The binder covers a patch of helix, strand and loop on the UPF0235 protein ESZ00_16830 from Silvibacterium. It is an antibody Fv with a heavy chain (HC) and a light chain (LC), and every chain is numbered sequentially.

Target: MRDEPGGVTIAVRVTPRASRSKITGIYEDPDGARVKIALAAPPVDGKANDALLAFMADVLGVPRSTVTLVAGDTSRSKRLRVAGILARDVCALLDRR

Starting binder: VH: QVQLVQSGAEVKKPGASVKVSCKASGYSIDDGKVHWVRQAPGQGLEWIGEFLDFFDEPNYNEKFKSKATMTVDTSTNTAYMELSSLRSEDTAVYYCASVIREGGYFSRAYWGQGTLVTVSS VL: DIQMTQSPSSLSASVGDRVTITCSASSSVSLLYWYQQKPGKAPKLLIYDASNLQSGVPSRFSGSGSGTDYTFTISSLQPEDIATYYCQQKRLRTYTFGQGTKVEIK

All structures and binding changes are computed by a model, not measured. Each candidate is built from and compared with the running best, initially the starting binder.

## Candidate 1

Problem: HC K33 forms a salt bridge with target D58, which HC R101 only grazes. Is the binder predicted to improve with HC K33L and HC R101H?

Solution: It appears not; predicted binding worsens greatly. The model cannot place this variant reliably. Removing two positive charges near an aspartate is a plausible cause.

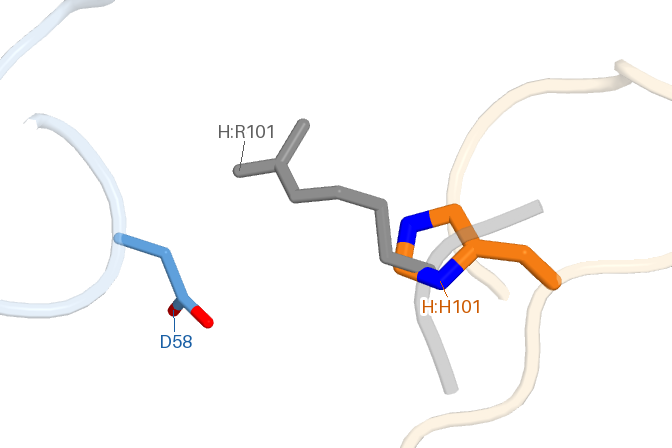
HC R101H is overlaid on the earlier pose near target D58, with the old side chain gray, the new one orange and the target blue. Dashes in these pictures mark polar contacts in a single prediction; a bond that most other predictions lack is treated as absent in the text.

## Candidate 2

Problem: HC K33 pairs with target D58, and LC R91 brushes target G61, G84 and D89. Is the variant with HC K33N and LC R91D expected to bind worse?

Solution: Yes, worse, and its pose is uncertain. Asparagine cannot form the salt bridge, and the new aspartate may repel target D89.

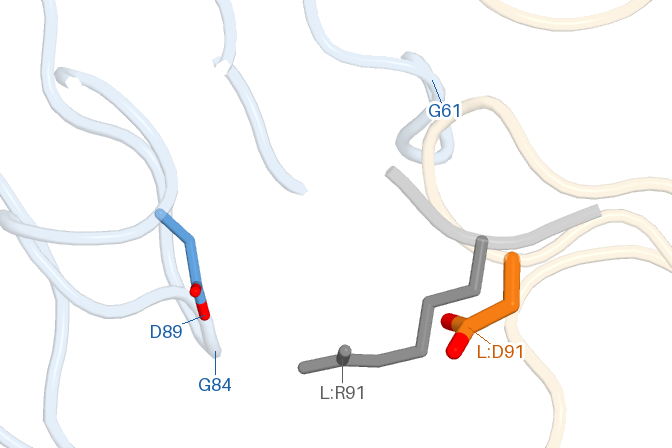
LC R91D is shown with target G61, G84 and D89.

## Candidate 3

Problem: HC F55 rests against target I23 and L94, while HC D56 pairs with target K22. Do HC F55R and HC D56E weaken the predicted interaction?

Solution: Yes, severely, leaving no dependable pose. Glutamate preserves the negative charge, so the likelier cause is arginine's charge on a hydrophobic patch.

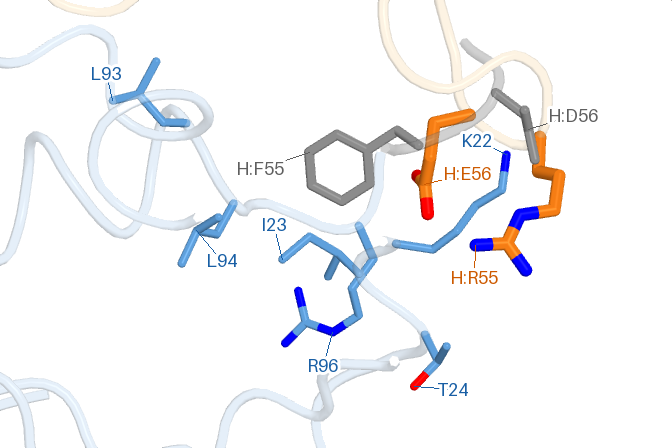
HC F55R and HC D56E are overlaid on the earlier pose near target K22, I23 and L94.

## Candidate 4

Problem: HC F54 makes a backbone hydrogen bond with target I23 and lies against target F55, D58 and V59. LC K90 touches target G61. Do HC F54W and LC K90F improve predicted binding?

Solution: It appears not; it worsens, and the model is unsure of the pose. Tryptophan may be too bulky here, though losing the lysine could also matter.

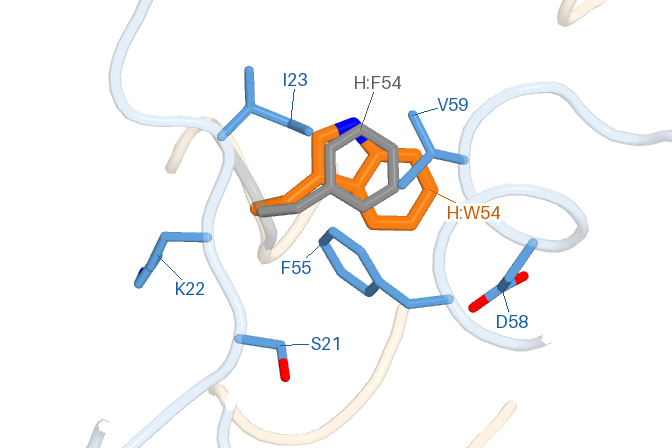
HC F54W is shown with target I23, F55, D58 and V59.

## Candidate 5

Problem: HC F54 sits against target F55, D58 and V59, and LC L92 against target D89 and L93. Is the variant with HC F54V and LC L92W expected to bind worse?

Solution: Yes, far worse, with no trustworthy pose. Valine may underfill one site, or tryptophan may crowd the other.

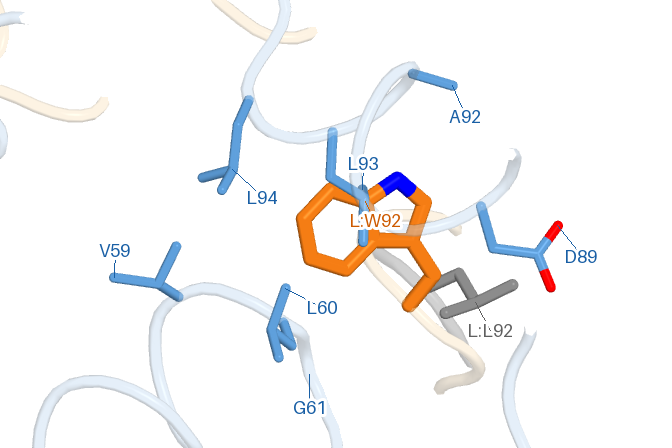
LC L92W is overlaid on the earlier pose near target D89 and L93.

## Candidate 6

Problem: HC F55 contacts target I23 and L94, while HC G104 has no lasting target contact. Do HC F55L and HC G104A weaken the predicted interaction?

Solution: No, it tightens, and both mutations enter the running best. Leucine retains the contact with target I23, while alanine still makes no lasting one. The HC P58 backbone gains a hydrogen bond to target R96, and LC R93 loses its salt bridge to target D58. The smaller leucine may let its loop settle, or alanine may stiffen CDR-H3.

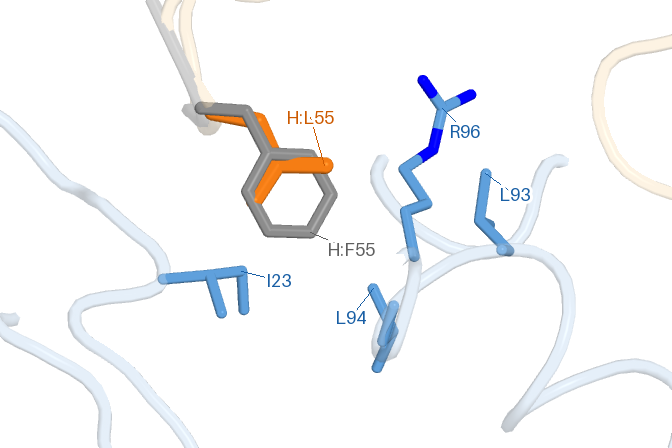
HC F55L is shown with target I23, L93, L94 and R96.

## Candidate 7

Problem: HC K33 forms a salt bridge with target D58, and HC E57 forms one with target R96. Is the binder predicted to improve with HC K33R and HC E57Q?

Solution: It appears so, and both are carried forward. Arginine keeps the salt bridge, while glutamine only skims target R96. HC D53 no longer sits close to the like-charged target D58, which may relieve repulsion.

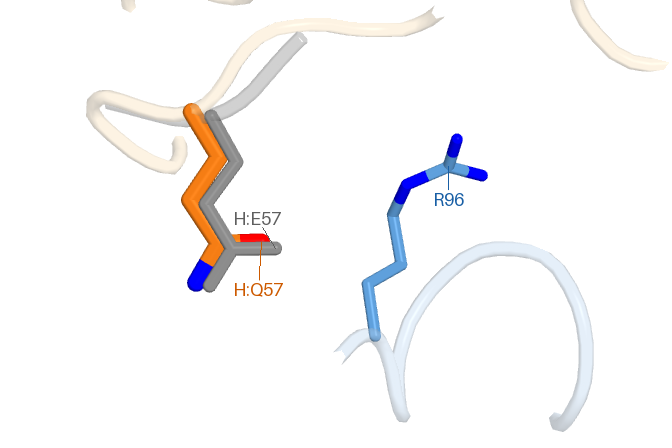
HC E57Q is shown with target R96.

## Candidate 8

Problem: HC D30 touches target R20 and pairs with its charge, while LC R91 grazes target G84. Is the variant with HC D30E and LC R91Y expected to bind worse?

Solution: No, better, so it becomes the running best. Glutamate keeps both interactions with target R20, and tyrosine brushes target G61. LC L92 gains a backbone hydrogen bond with target G61, which may outweigh a salt bridge lost between HC R101 and target D58.

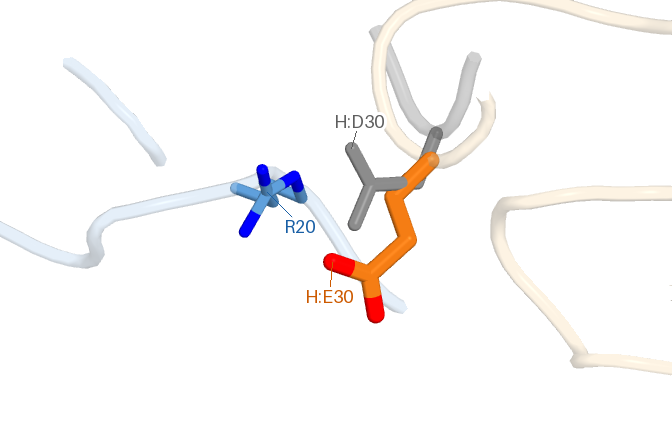
HC D30E is shown with target R20.

## Candidate 9

Problem: LC L31 lies against target V62 and P63. LC K90 touches target G61 and now pairs with target D58. Do LC L31I and LC K90R weaken the predicted interaction?

Solution: Yes, they weaken it. Both new residues keep these contacts, and the arginine adds a hydrogen bond to the target D58 backbone. Other polar contacts form too, but the backbone bond between LC L92 and target G61 disappears, perhaps the costlier change.

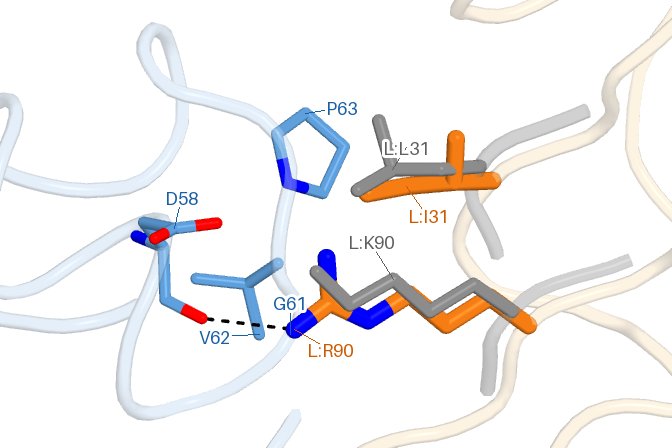
LC L31I and LC K90R are shown with target D58, G61, V62 and P63.

## Candidate 10

Problem: HC R33 pairs with target D58, and HC Y105 rests on target A54. Do HC R33Q and HC Y105R improve predicted binding?

Solution: It appears not; little changes, and the running best stands. Glutamine scarcely reaches target D58, and the new arginine lies near the like-charged target R64. LC R93 regains its salt bridge to target D58, which may compensate.

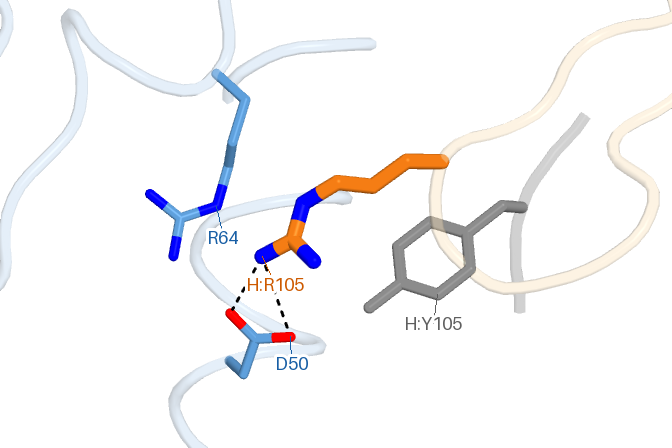
HC Y105R is shown with target D50 and R64, with the old binder overlaid on the new pose.

## Candidate 11

Problem: HC F54 bonds to the target I23 backbone and nestles against target F55 and V59. Is the HC F54Y variant expected to bind worse?

Solution: Yes, worse. Tyrosine keeps these contacts, but the binder shifts. Despite new contacts elsewhere, HC N59 loses target R96 and LC L92 loses its bond to target G61. The added hydroxyl probably fits poorly in this hydrophobic site.

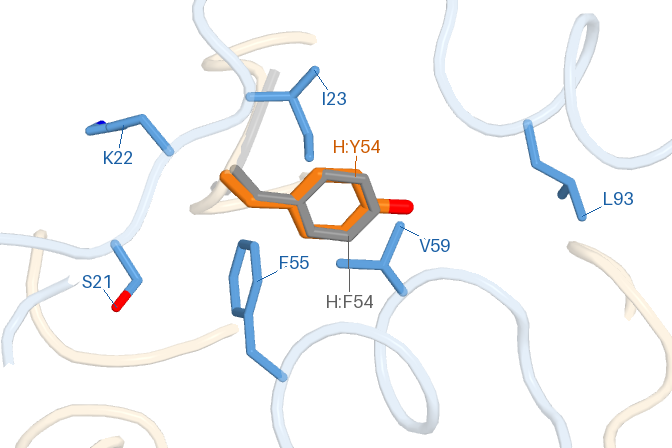
HC F54Y is shown with target I23, F55 and V59.

## Candidate 12

Problem: LC K90 pairs with target D58 and touches target G61. LC R93 hydrogen-bonds to the target D58 backbone and lies on target L93. Do LC K90Y and LC R93N weaken the predicted interaction?

Solution: Yes, greatly. The new residues still touch target G61 and L93, but neither bonds to target D58. The pose moves, and LC L92 loses its backbone bond. HC R101 picks up target D58, apparently too little to replace two long, positive side chains.

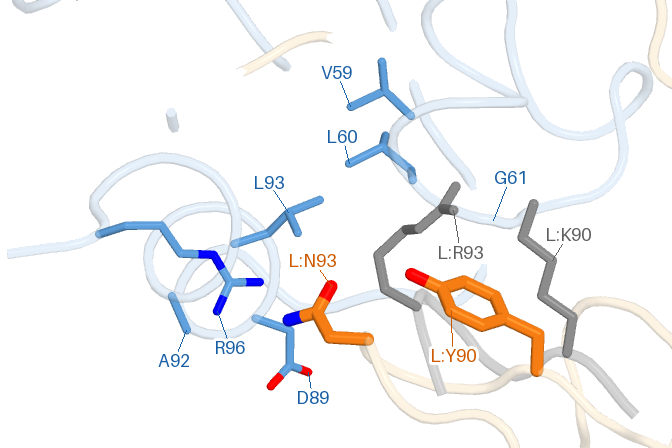
LC K90Y and LC R93N are shown with target V59, G61 and L93.

## Candidate 13

Problem: HC P58 has only slight contact with target R96, and HC A104 has no consistent partner. Is the binder predicted to improve with HC P58K and HC A104L?

Solution: It appears not; predicted binding worsens sharply, and no reliable pose emerges. Lysine may loosen a proline-shaped loop and repel target R96, or leucine may be too large.

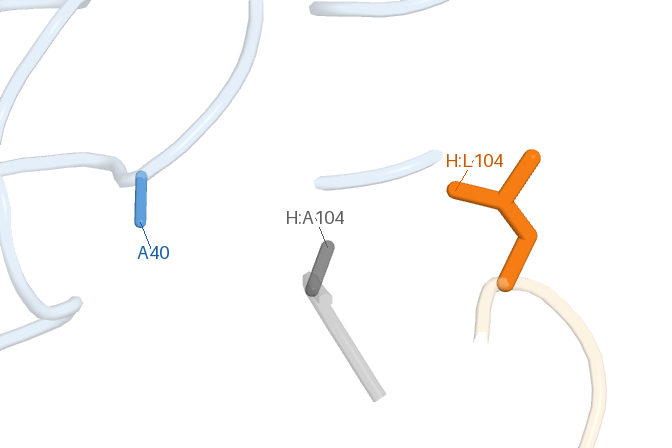
HC A104L is overlaid on the earlier pose near target A40.

## Candidate 14

Problem: LC L31 sits against target V62 and P63. Is the LC L31F variant expected to bind worse?

Solution: No, better, and the mutation joins the running best. Phenylalanine touches the same two residues. Its broad ring probably covers them more fully, as aromatic rings often stack well on proline.

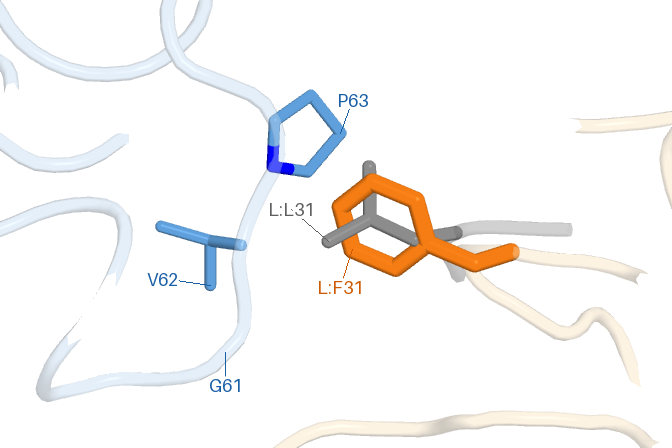
LC L31F is shown with target G61, V62 and P63.

## Candidate 15

Problem: HC D56 pairs with target K22, while LC R93 bonds to the target D58 backbone and touches target L93. Do HC D56F and LC R93Y weaken the predicted interaction?

Solution: Yes, by a wide margin. Tyrosine bonds to the target V59 backbone and contacts target L93 and R96, but phenylalanine finds no stable partner. Hydrogen bonds from HC D53 to target K22 and from HC P58 to target R96 also vanish. Added packing seems unable to offset these polar losses.

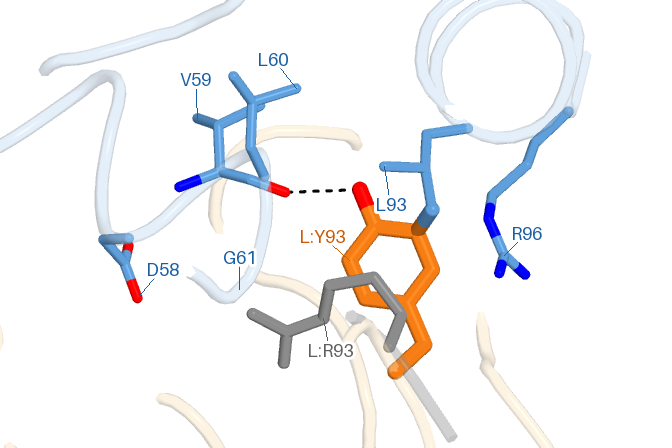
LC R93Y is shown with target D58, V59, L93 and R96.

## Candidate 16

Problem: HC R101 forms a salt bridge with target D58 in the running best. Does HC R101F improve predicted binding?

Solution: It appears not; it worsens. Phenylalanine hardly reaches target D58. Although LC R93 takes up a salt bridge there, the loss suggests that arginine's charge is useful.

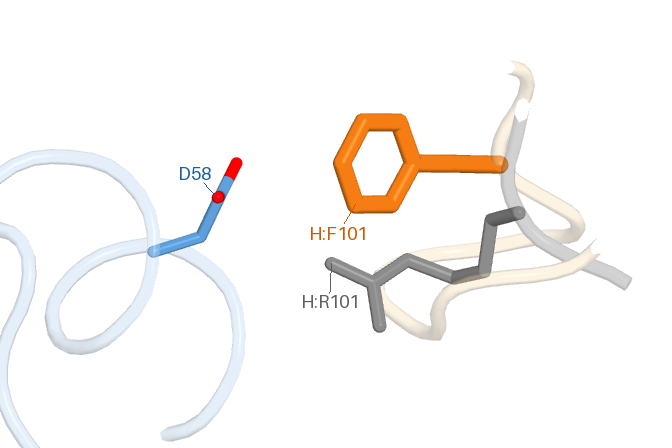
HC R101F is shown with target D58.

## Candidate 17

Problem: HC L55 rests against target I23. Is the HC L55Y variant expected to bind worse?

Solution: Yes, worse. Tyrosine keeps that contact, reaches target L94 and hydrogen-bonds to its backbone. These gains do not explain the decline, though the site may prefer a compact, nonpolar side chain.

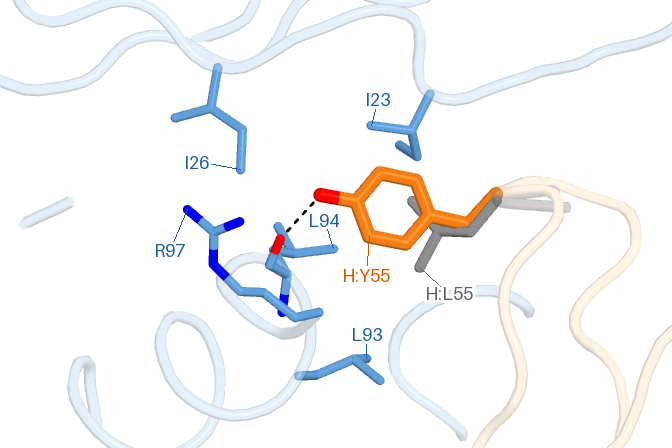
HC L55Y is shown with target I23 and L94.

## What the predictions favor

The best design overall is candidate 14, carrying HC D30E, K33R, F55L, E57Q and G104A with LC L31F and R91Y. It is predicted to bind far better than the starting binder, with a confidently modelled interface. Only LC L31F is tested alone, so the others share credit with their partners.

Final binder: VH: QVQLVQSGAEVKKPGASVKVSCKASGYSIEDGRVHWVRQAPGQGLEWIGEFLDFLDQPNYNEKFKSKATMTVDTSTNTAYMELSSLRSEDTAVYYCASVIREGAYFSRAYWGQGTLVTVSS VL: DIQMTQSPSSLSASVGDRVTITCSASSSVSFLYWYQQKPGKAPKLLIYDASNLQSGVPSRFSGSGSGTDYTFTISSLQPEDIATYYCQQKYLRTYTFGQGTKVEIK

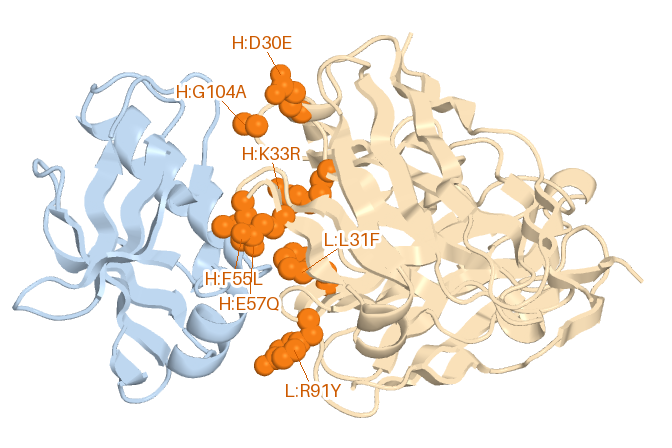
The final complex shows the target in pale blue, the binder in pale orange and the changed side chains as orange spheres.

The predictions favor a hydrophobic center: phenylalanine at HC 54 against target F55 and V59, and leucine at HC 55 against target I23. Tyrosine is best avoided at both. On the LC side, they favor phenylalanine at LC 31 over target V62 and P63.

Around these contacts, the favored charges complement the target's. Acidic HC 30 and 31 meet target R20, and acidic HC 56 meets target K22. Target D58 draws arginines at HC 33 and 101, with LC K90 and LC R93 nearby. Glutamine at HC 33 is tolerated in one pairing, but removing two of these positive charges at once is strongly disfavored.

Finally, the predictions favor preserving the hydrogen bonds from CDR-H2 to target K22, I23 and R96, and avoiding substitutions that gain local contacts while displacing the binder.